The target is a DUF448 domain-containing protein from a Clostridiales bacterium.

Target sequence: MTGKKVPMRTCIACRACKEKKDLLRIVKTNEGIVPDASGKLSGRGAYVCYDSVCVAKMKKTKALNRAFSCDVPESVYDGIEEAIKSENKS

Starting nanobody, numbered sequentially along the chain: QVQLQESGGGLVQSGGSLRLSCAASRNISGFLIMGWYRQAPGNQRELVASILFNGNTNYVDSVKGRFTISRDIAENTVYLQMNSLNPEDTAVYYCKGLDNSFYSAEDYWGKGTQVTVSS

Structure prediction before any mutation:
Amino acid sequence: MTGKKVPMRTCIACRACKEKKDLLRIVKTNEGIVPDASGKLSGRGAYVCYDSVCVAKMKKTKALNRAFSCDVPESVYDGIEEAIKSENKS
Amino acid sequence: QVQLQESGGGLVQSGGSLRLSCAASRNISGFLIMGWYRQAPGNQRELVASILFNGNTNYVDSVKGRFTISRDIAENTVYLQMNSLNPEDTAVYYCKGLDNSFYSAEDYWGKGTQVTVSS
């Protein structure tokens, strides 16, 4: 540990508290809801584990709809699932 | 860096159609977001439509049902099909690409193409 405070966030699905870098950030932008690998996109962020079980639970419970206070199409959840599977496969 | 080039603008009568193209200098499947913006005189540049990495599309309310964003990954090109045009659609239309990686988030903009809708 370098002595710096480590930013912590809570997974929206399993509610585990983890270092921000260990969670996938999902951001609502005016252009759409997308995974944010850089952490630099402007907008409201939600966090989920890099874990297909957590992403599936997020999809089933529609957790992003509550987090972003809007209707989130199923295709957005499916895109996040696909993005996580592509990362793990690589 | 990345270059985006719009084409397909022009003068069209109310009720008419135009198809805008945005050719990219790199593989467009790598953009997290691509989109079309427009700017009318005296206004700020505003979002019109976007297409996400997974193919999802988003539209502002004023163009829903009239405009369609699409892409052709093989041609590295994003399109905006504009139907049922009215004079309020008159603007310079800009293509935007967002590259988002572990290291950075970068916006790339085209130079714009004029769309003019006459009554």

All structures and changes in binding described here are computed predictions, unconfirmed by measurement.

## Candidate 1

Q: In the binder's CDR3 loop, Leu98 rests against target Leu41. What follows from mutating leucine 98 to isoleucine?

A: The candidate is less likely to bind, by the model, so the starting sequence remains the working design. No reliable pose emerges to explain why so similar a side chain does worse.

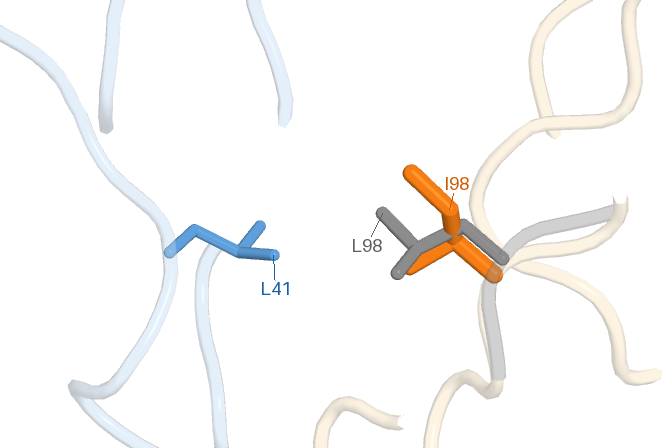
Leucine 98 to isoleucine beside target Leu41, with the old side chain gray, the new one orange and the target blue. Only one of the repeated predictions is pictured each time, with dashes for its possible hydrogen bonds; the discussion ignores those that don't recur across predictions.

## Candidate 2

Q: Binder Ser101 forms a backbone-to-backbone hydrogen bond with target Ser38, while Ser104 grazes target Ser38 and Lys40. How do serine 101 to glutamate and serine 104 to leucine fare together?

A: They are far inferior by the score. The binder cannot be placed confidently; larger side chains may crowd the loop, but either mutation could be responsible.

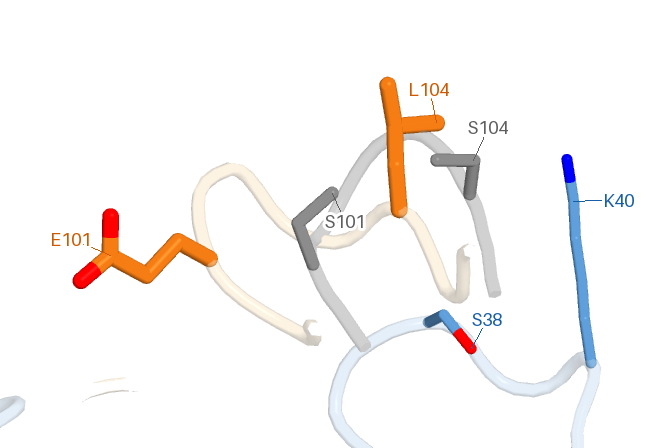
Serine 101 to glutamate and serine 104 to leucine, near target Ser38 and Lys40.

## Candidate 3

Q: In CDR3, Asn100 hydrogen-bonds to target Asp36 and Ser38 and to the backbone of Ala37 and Ser38, and leans on Leu41. What about asparagine 100 to tyrosine?

A: This is computed to be highly unfavorable, and the pose is uncertain. A bulky ring probably cannot reproduce the hydrogen bonds of a compact amide.

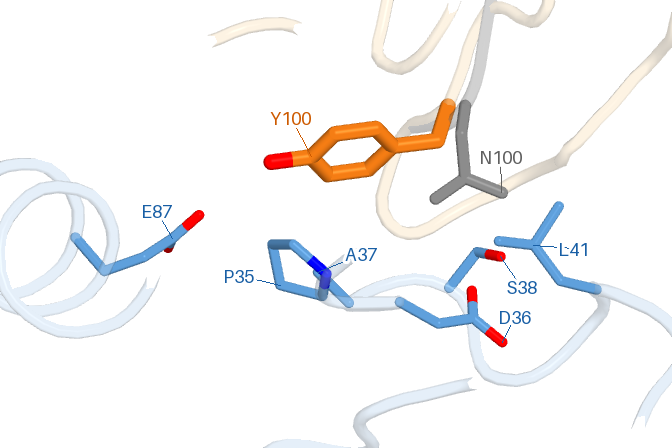
Asparagine 100 to tyrosine, with target Asp36, Ala37, Ser38 and Leu41.

## Candidate 4

Q: Leu32 in CDR1 contacts target Val34 and Pro35; Leu52 in CDR2 contacts target Gly32 and Val34. What happens with leucine 32 to glutamine plus leucine 52 to lysine?

A: By the model, binding is much less likely. No dependable pose results, but one or both polar replacements probably suit this hydrophobic patch poorly.

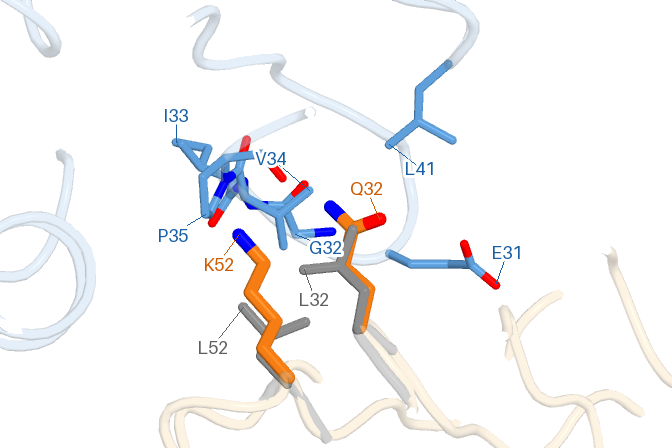
Leucine 32 to glutamine and leucine 52 to lysine, overlaid on the earlier pose near target Gly32, Val34 and Pro35.

## Candidate 5

Q: Ile33 in CDR1 lies against target Glu31 and Val34. How does isoleucine 33 to lysine compare?

A: It is far inferior by the score, with no trustworthy pose. Target Glu31 already pairs with binder Lys96, so another positive charge may offer little in return for lost nonpolar packing.

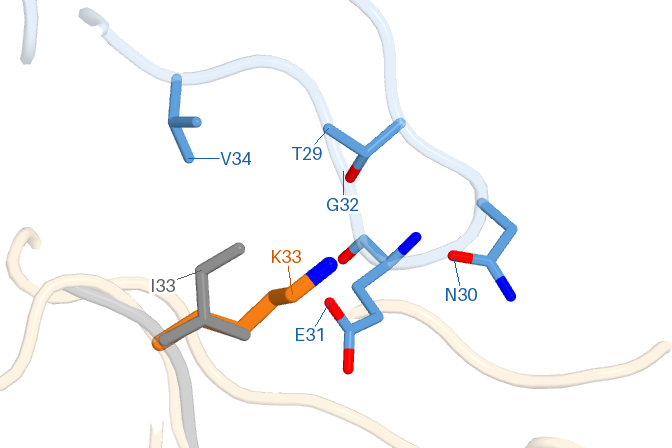
Isoleucine 33 to lysine, overlaid on the earlier pose near target Glu31 and Val34.

## Candidate 6

Q: Binder Asn100 bonds to the target's Asp36 to Ser38 stretch, and Phe102 brushes target Ala37 and Ser38. What comes of asparagine 100 to threonine with phenylalanine 102 to arginine?

A: The pair is computed to be unfavorable. Arg102 forms a salt bridge with target Glu87, but Thr100 merely skims target Leu41. The lost hydrogen bonds likely outweigh the new charge pair.

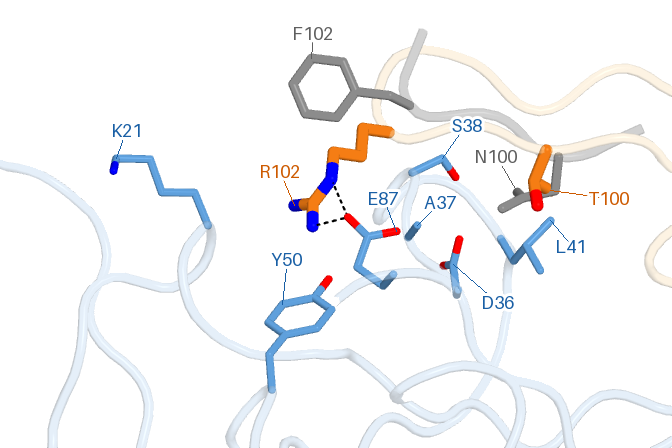
Asparagine 100 to threonine and phenylalanine 102 to arginine, with target Asp36, Ser38, Leu41 and Glu87.

## Candidate 7

Q: Phe53 in CDR2 sits against target Pro35 and Gly79, while Asn100 bonds to the target's Asp36 loop. How do phenylalanine 53 to leucine and asparagine 100 to leucine fare?

A: The model finds this candidate far less likely to bind and gives no firm pose. Leucine cannot supply asparagine's side-chain hydrogen bonds, a plausible cause, though losing the ring may also matter.

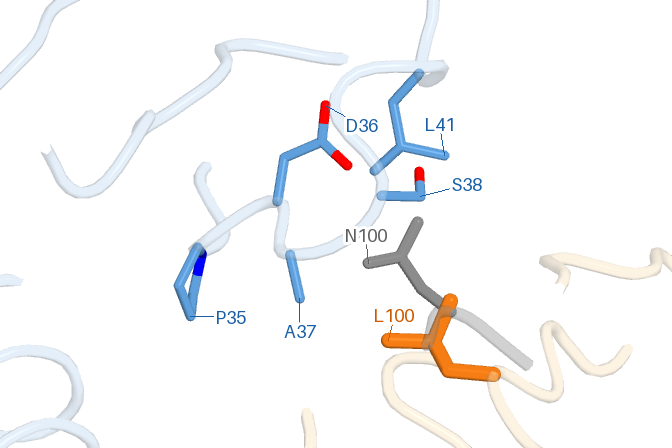
Asparagine 100 to leucine, overlaid on the earlier pose near target Asp36, Ala37 and Ser38.

## Candidate 8

Q: Binder Ile33 touches target Glu31 and Val34; Asn54 in CDR2 bonds to the target's Ser75 backbone and touches Gly79. What about isoleucine 33 to methionine with asparagine 54 to aspartate?

A: By the score, the result is inferior. Met33 keeps target Glu31 but loses Val34, while Asp54 packs and hydrogen-bonds with target Ser75 and Val76, bonding to the latter's backbone. Binder Leu52 and Phe53 gain packing, but Lys96 loses its packing against target Glu31 and Ser101 its backbone bond. These losses may dominate, though neither mutation is isolated.

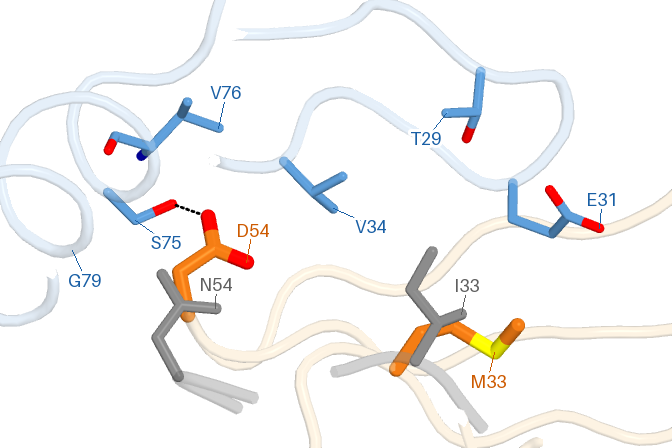
Isoleucine 33 to methionine and asparagine 54 to aspartate, with target Glu31, Val34, Ser75 and Val76.

## Candidate 9

Q: Binder Phe102 hardly reaches target Ala37 and Ser38, and the backbone of binder Tyr103 bonds to target Lys40. What do phenylalanine 102 to tyrosine and tyrosine 103 to serine do?

A: The score is about level, so the working design stays. Tyr102 packs against target Ala37 and Glu87 and hydrogen-bonds to Glu87, without evident net benefit. Ser103 keeps the backbone bond, which apparently needs no ring.

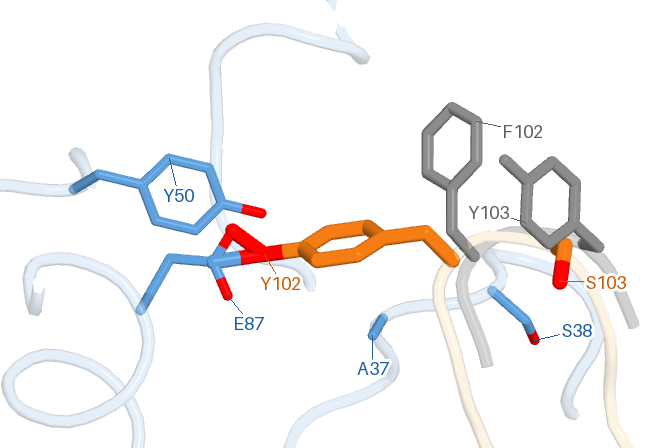
Phenylalanine 102 to tyrosine and tyrosine 103 to serine, with target Ala37, Ser38 and Glu87.

## Candidate 10

Q: Binder Ser101 shares a backbone bond with target Ser38, which Phe102 lightly touches. How does serine 101 to tyrosine plus phenylalanine 102 to glutamine turn out?

A: It is computed to be unfavorable. A large ring at 101 might disturb the loop, but without a reliable pose the cause stays open.

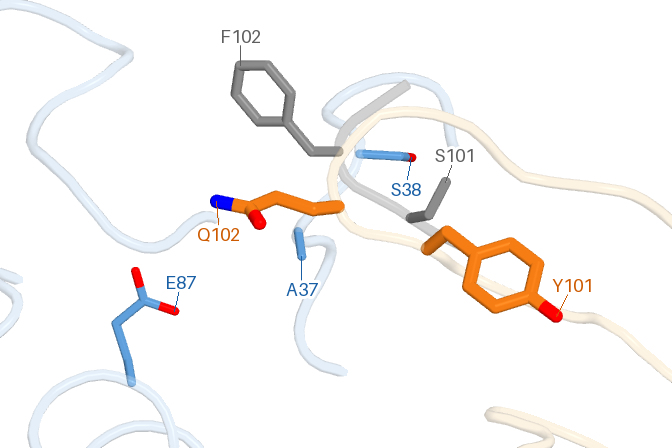
Serine 101 to tyrosine and phenylalanine 102 to glutamine, near target Ala37, Ser38 and Glu87.

## Candidate 11

Q: Binder Ile33 meets target Glu31 and Val34, and Ser101 meets the target's Ser38 backbone. What follows from isoleucine 33 to serine with serine 101 to valine?

A: Binding becomes much less likely, by the model, and the pose is unresolved. Lost packing at 33 would fit the lysine and methionine results, although Val101 may contribute.

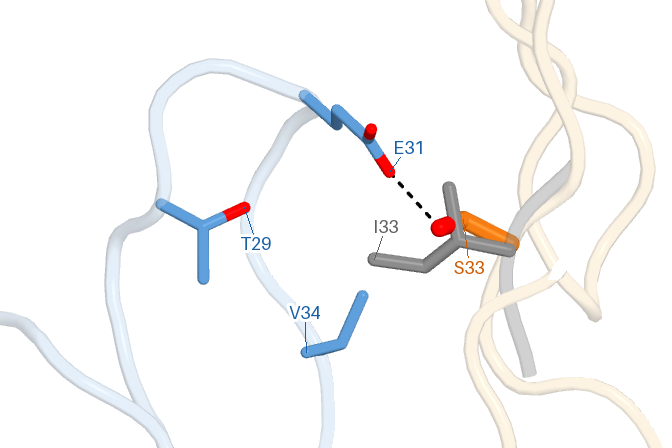
Isoleucine 33 to serine, with target Thr29, Glu31 and Val34.

## Candidate 12

Q: Binder Asn100 hydrogen-bonds to target Asp36, Ala37 and Ser38. What about asparagine 100 to serine?

A: Serine is inferior by the score and yields no convincing pose. Polarity alone seems insufficient: a short hydroxyl probably lacks the amide's reach and bonding geometry.

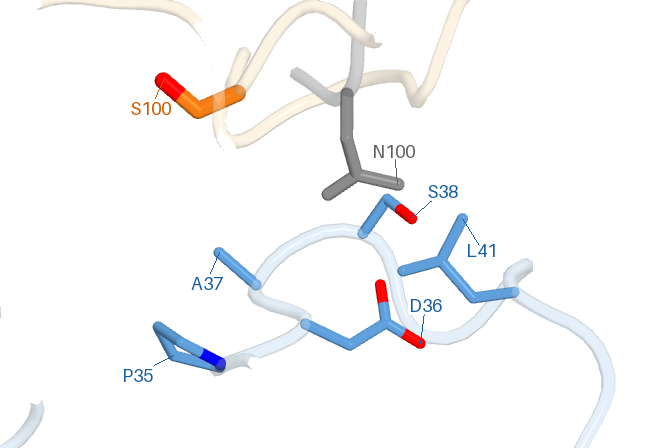
Asparagine 100 to serine, beside target Asp36, Ala37 and Ser38.

## Candidate 13

Q: Asn56 in CDR2 hydrogen-bonds to target Ser75. How does asparagine 56 to histidine compare?

A: It is computed to be roughly neutral and is not kept. His56 preserves the bond and adds packing against target Pro73 and Val76, which appears to count for little.

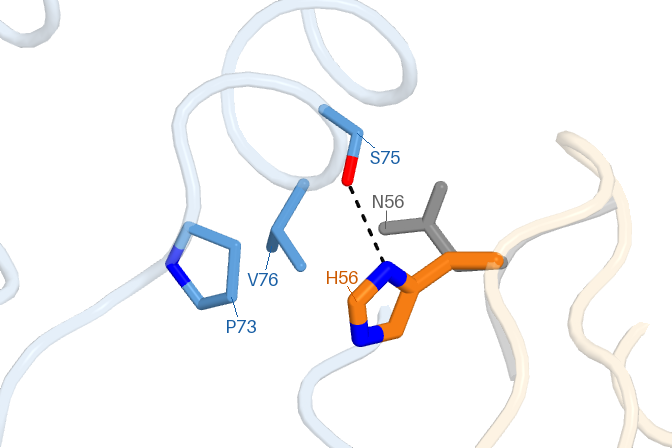
Asparagine 56 to histidine, with target Pro73, Ser75 and Val76.

## Candidate 14

Q: Binder Phe53 rests on target Pro35 and Gly79. What happens with phenylalanine 53 to tryptophan?

A: The candidate is more likely to bind, by the model, and becomes the working design. Trp53 retains those contacts and reaches target Val34. Its larger ring probably covers more nonpolar surface between the target's strand and helix.

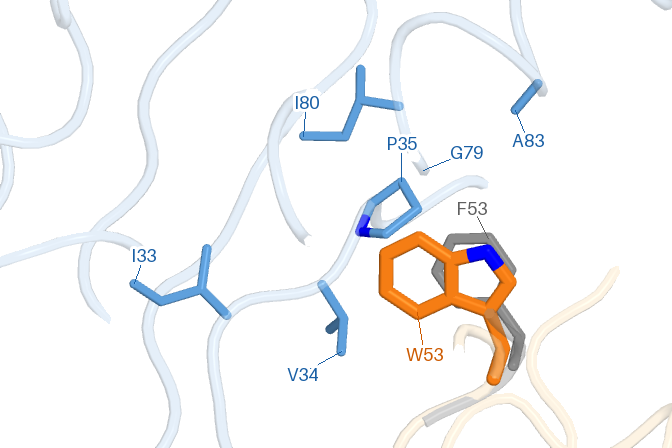
Phenylalanine 53 to tryptophan, with target Val34, Pro35 and Gly79.

## Candidate 15

Q: Binder Phe102 makes only glancing contact with target Ala37 and Ser38. What does phenylalanine 102 to arginine do alone?

A: It is superior by the score and joins Trp53 in the working design. Arg102 forms a salt bridge with target Glu87, the likely source of the gain. This suggests that Thr100 is the liability in candidate 6.

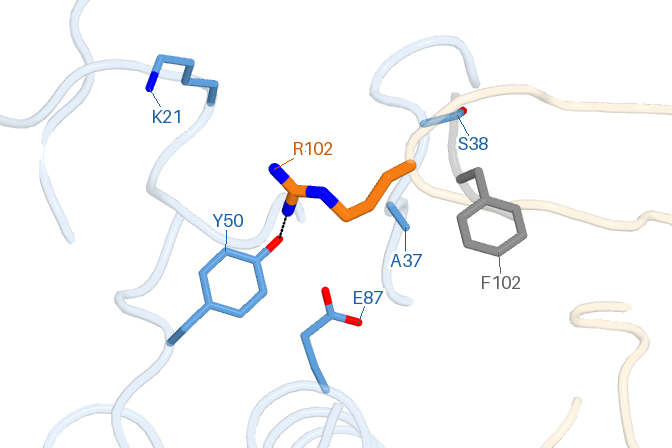
Phenylalanine 102 to arginine, with target Ala37, Ser38, Tyr50 and Glu87.

## Candidate 16

Q: Binder Leu98 contacts target Leu41, and Tyr103 now only grazes target Lys40. How do leucine 98 to threonine and tyrosine 103 to arginine fare?

A: Together they are computed to be favorable, and both are carried forward. Thr98 scarcely reaches target Leu41 and Arg103 has no consistent target partner, so the contacts do not explain the gain.

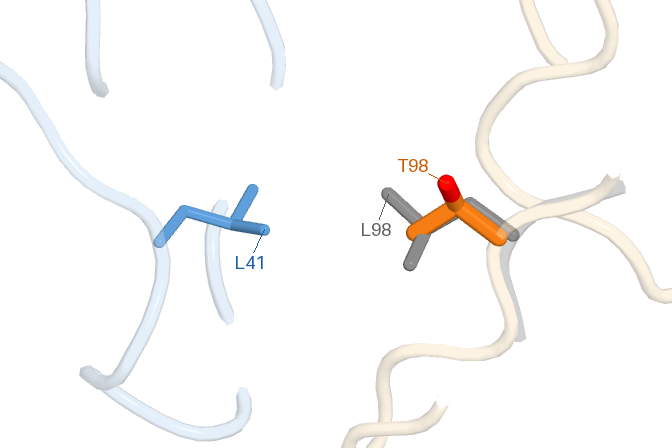
Leucine 98 to threonine, beside target Leu41.

## Candidate 17

Q: Binder Asn56 bonds to target Ser75, and Ser101 to the target's Ser38 backbone. What comes of asparagine 56 to aspartate with serine 101 to threonine?

A: By the model, binding is more likely, and the working design takes both. The hydrogen bonds persist, and binder Asn100 gains packing against target Asp36. A charged acceptor at 56 or a steadier CDR3 might help, but the effects cannot be separated.

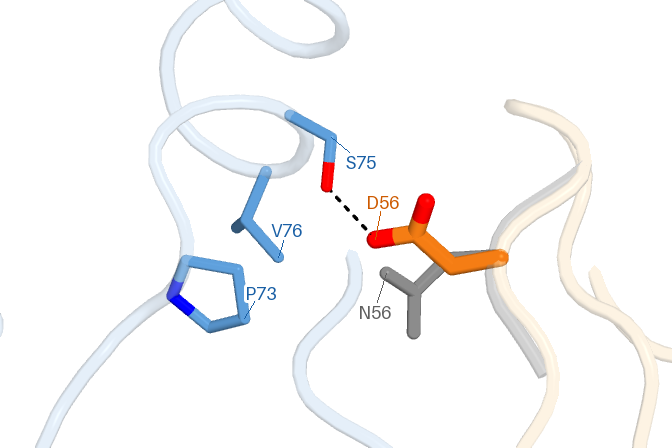
Asparagine 56 to aspartate, with target Pro73, Ser75 and Val76.

## Candidate 18

Q: Binder Trp53 covers target Val34, Pro35 and Gly79. What about tryptophan 53 to tyrosine?

A: The two are comparable by the score, so Trp53 stays. Tyr53 touches the same residues, suggesting that either ring spans this patch.

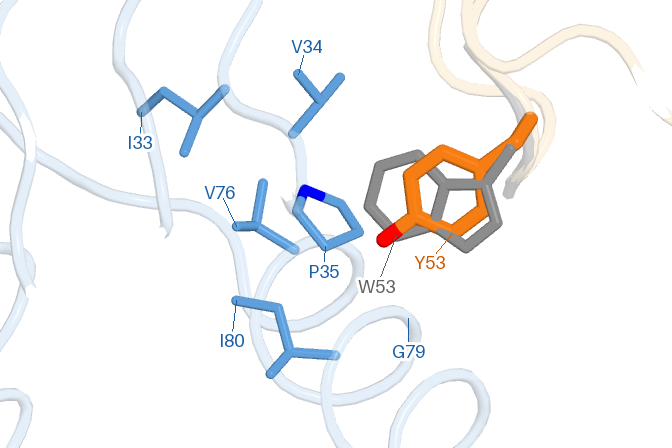
Tryptophan 53 to tyrosine, with target Val34, Pro35 and Gly79.

## The resulting design

Candidate 17 is the best overall, far superior to the start by the score, with a confidently predicted interface. It carries Trp53, Asp56, Thr98, Thr101, Arg102 and Arg103.

Final sequence: QVQLQESGGGLVQSGGSLRLSCAASRNISGFLIMGWYRQAPGNQRELVASILWNGDTNYVDSVKGRFTISRDIAENTVYLQMNSLNPEDTAVYYCKGTDNTRRSAEDYWGKGTQVTVSS

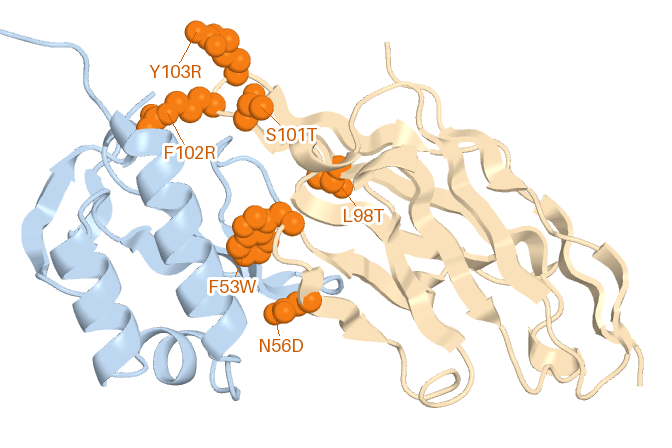
The final complex, with the target pale blue, the binder pale orange and the side chains that differ from the start as orange spheres.

## What the target wants

The predictions favor hydrophobic binder residues around target Val34 and Pro35: Leu32, Ile33, Leu52 and tryptophan or tyrosine at 53. Target Glu31 is held by hydrogen bonds from binder Tyr37, Ser50 and Asn58 and a salt bridge from Lys96, none of them varied here.

In CDR3, they favor asparagine at 100 for the target's Asp36 to Ser38 loop, serine or threonine at 101 with its backbone bond intact, and arginine at 102, which in the final design engages target Glu87 and Tyr50. Polar residues at binder positions 54 and 56 bond to target Ser75, while 98 and 103 appear to need little direct contact.

The predictions argue against replacing binder Asn100 or Ile33. Less certainly, because those mutations come in pairs, they also disfavor polar residues at 32 and 52 and bulky ones at 101.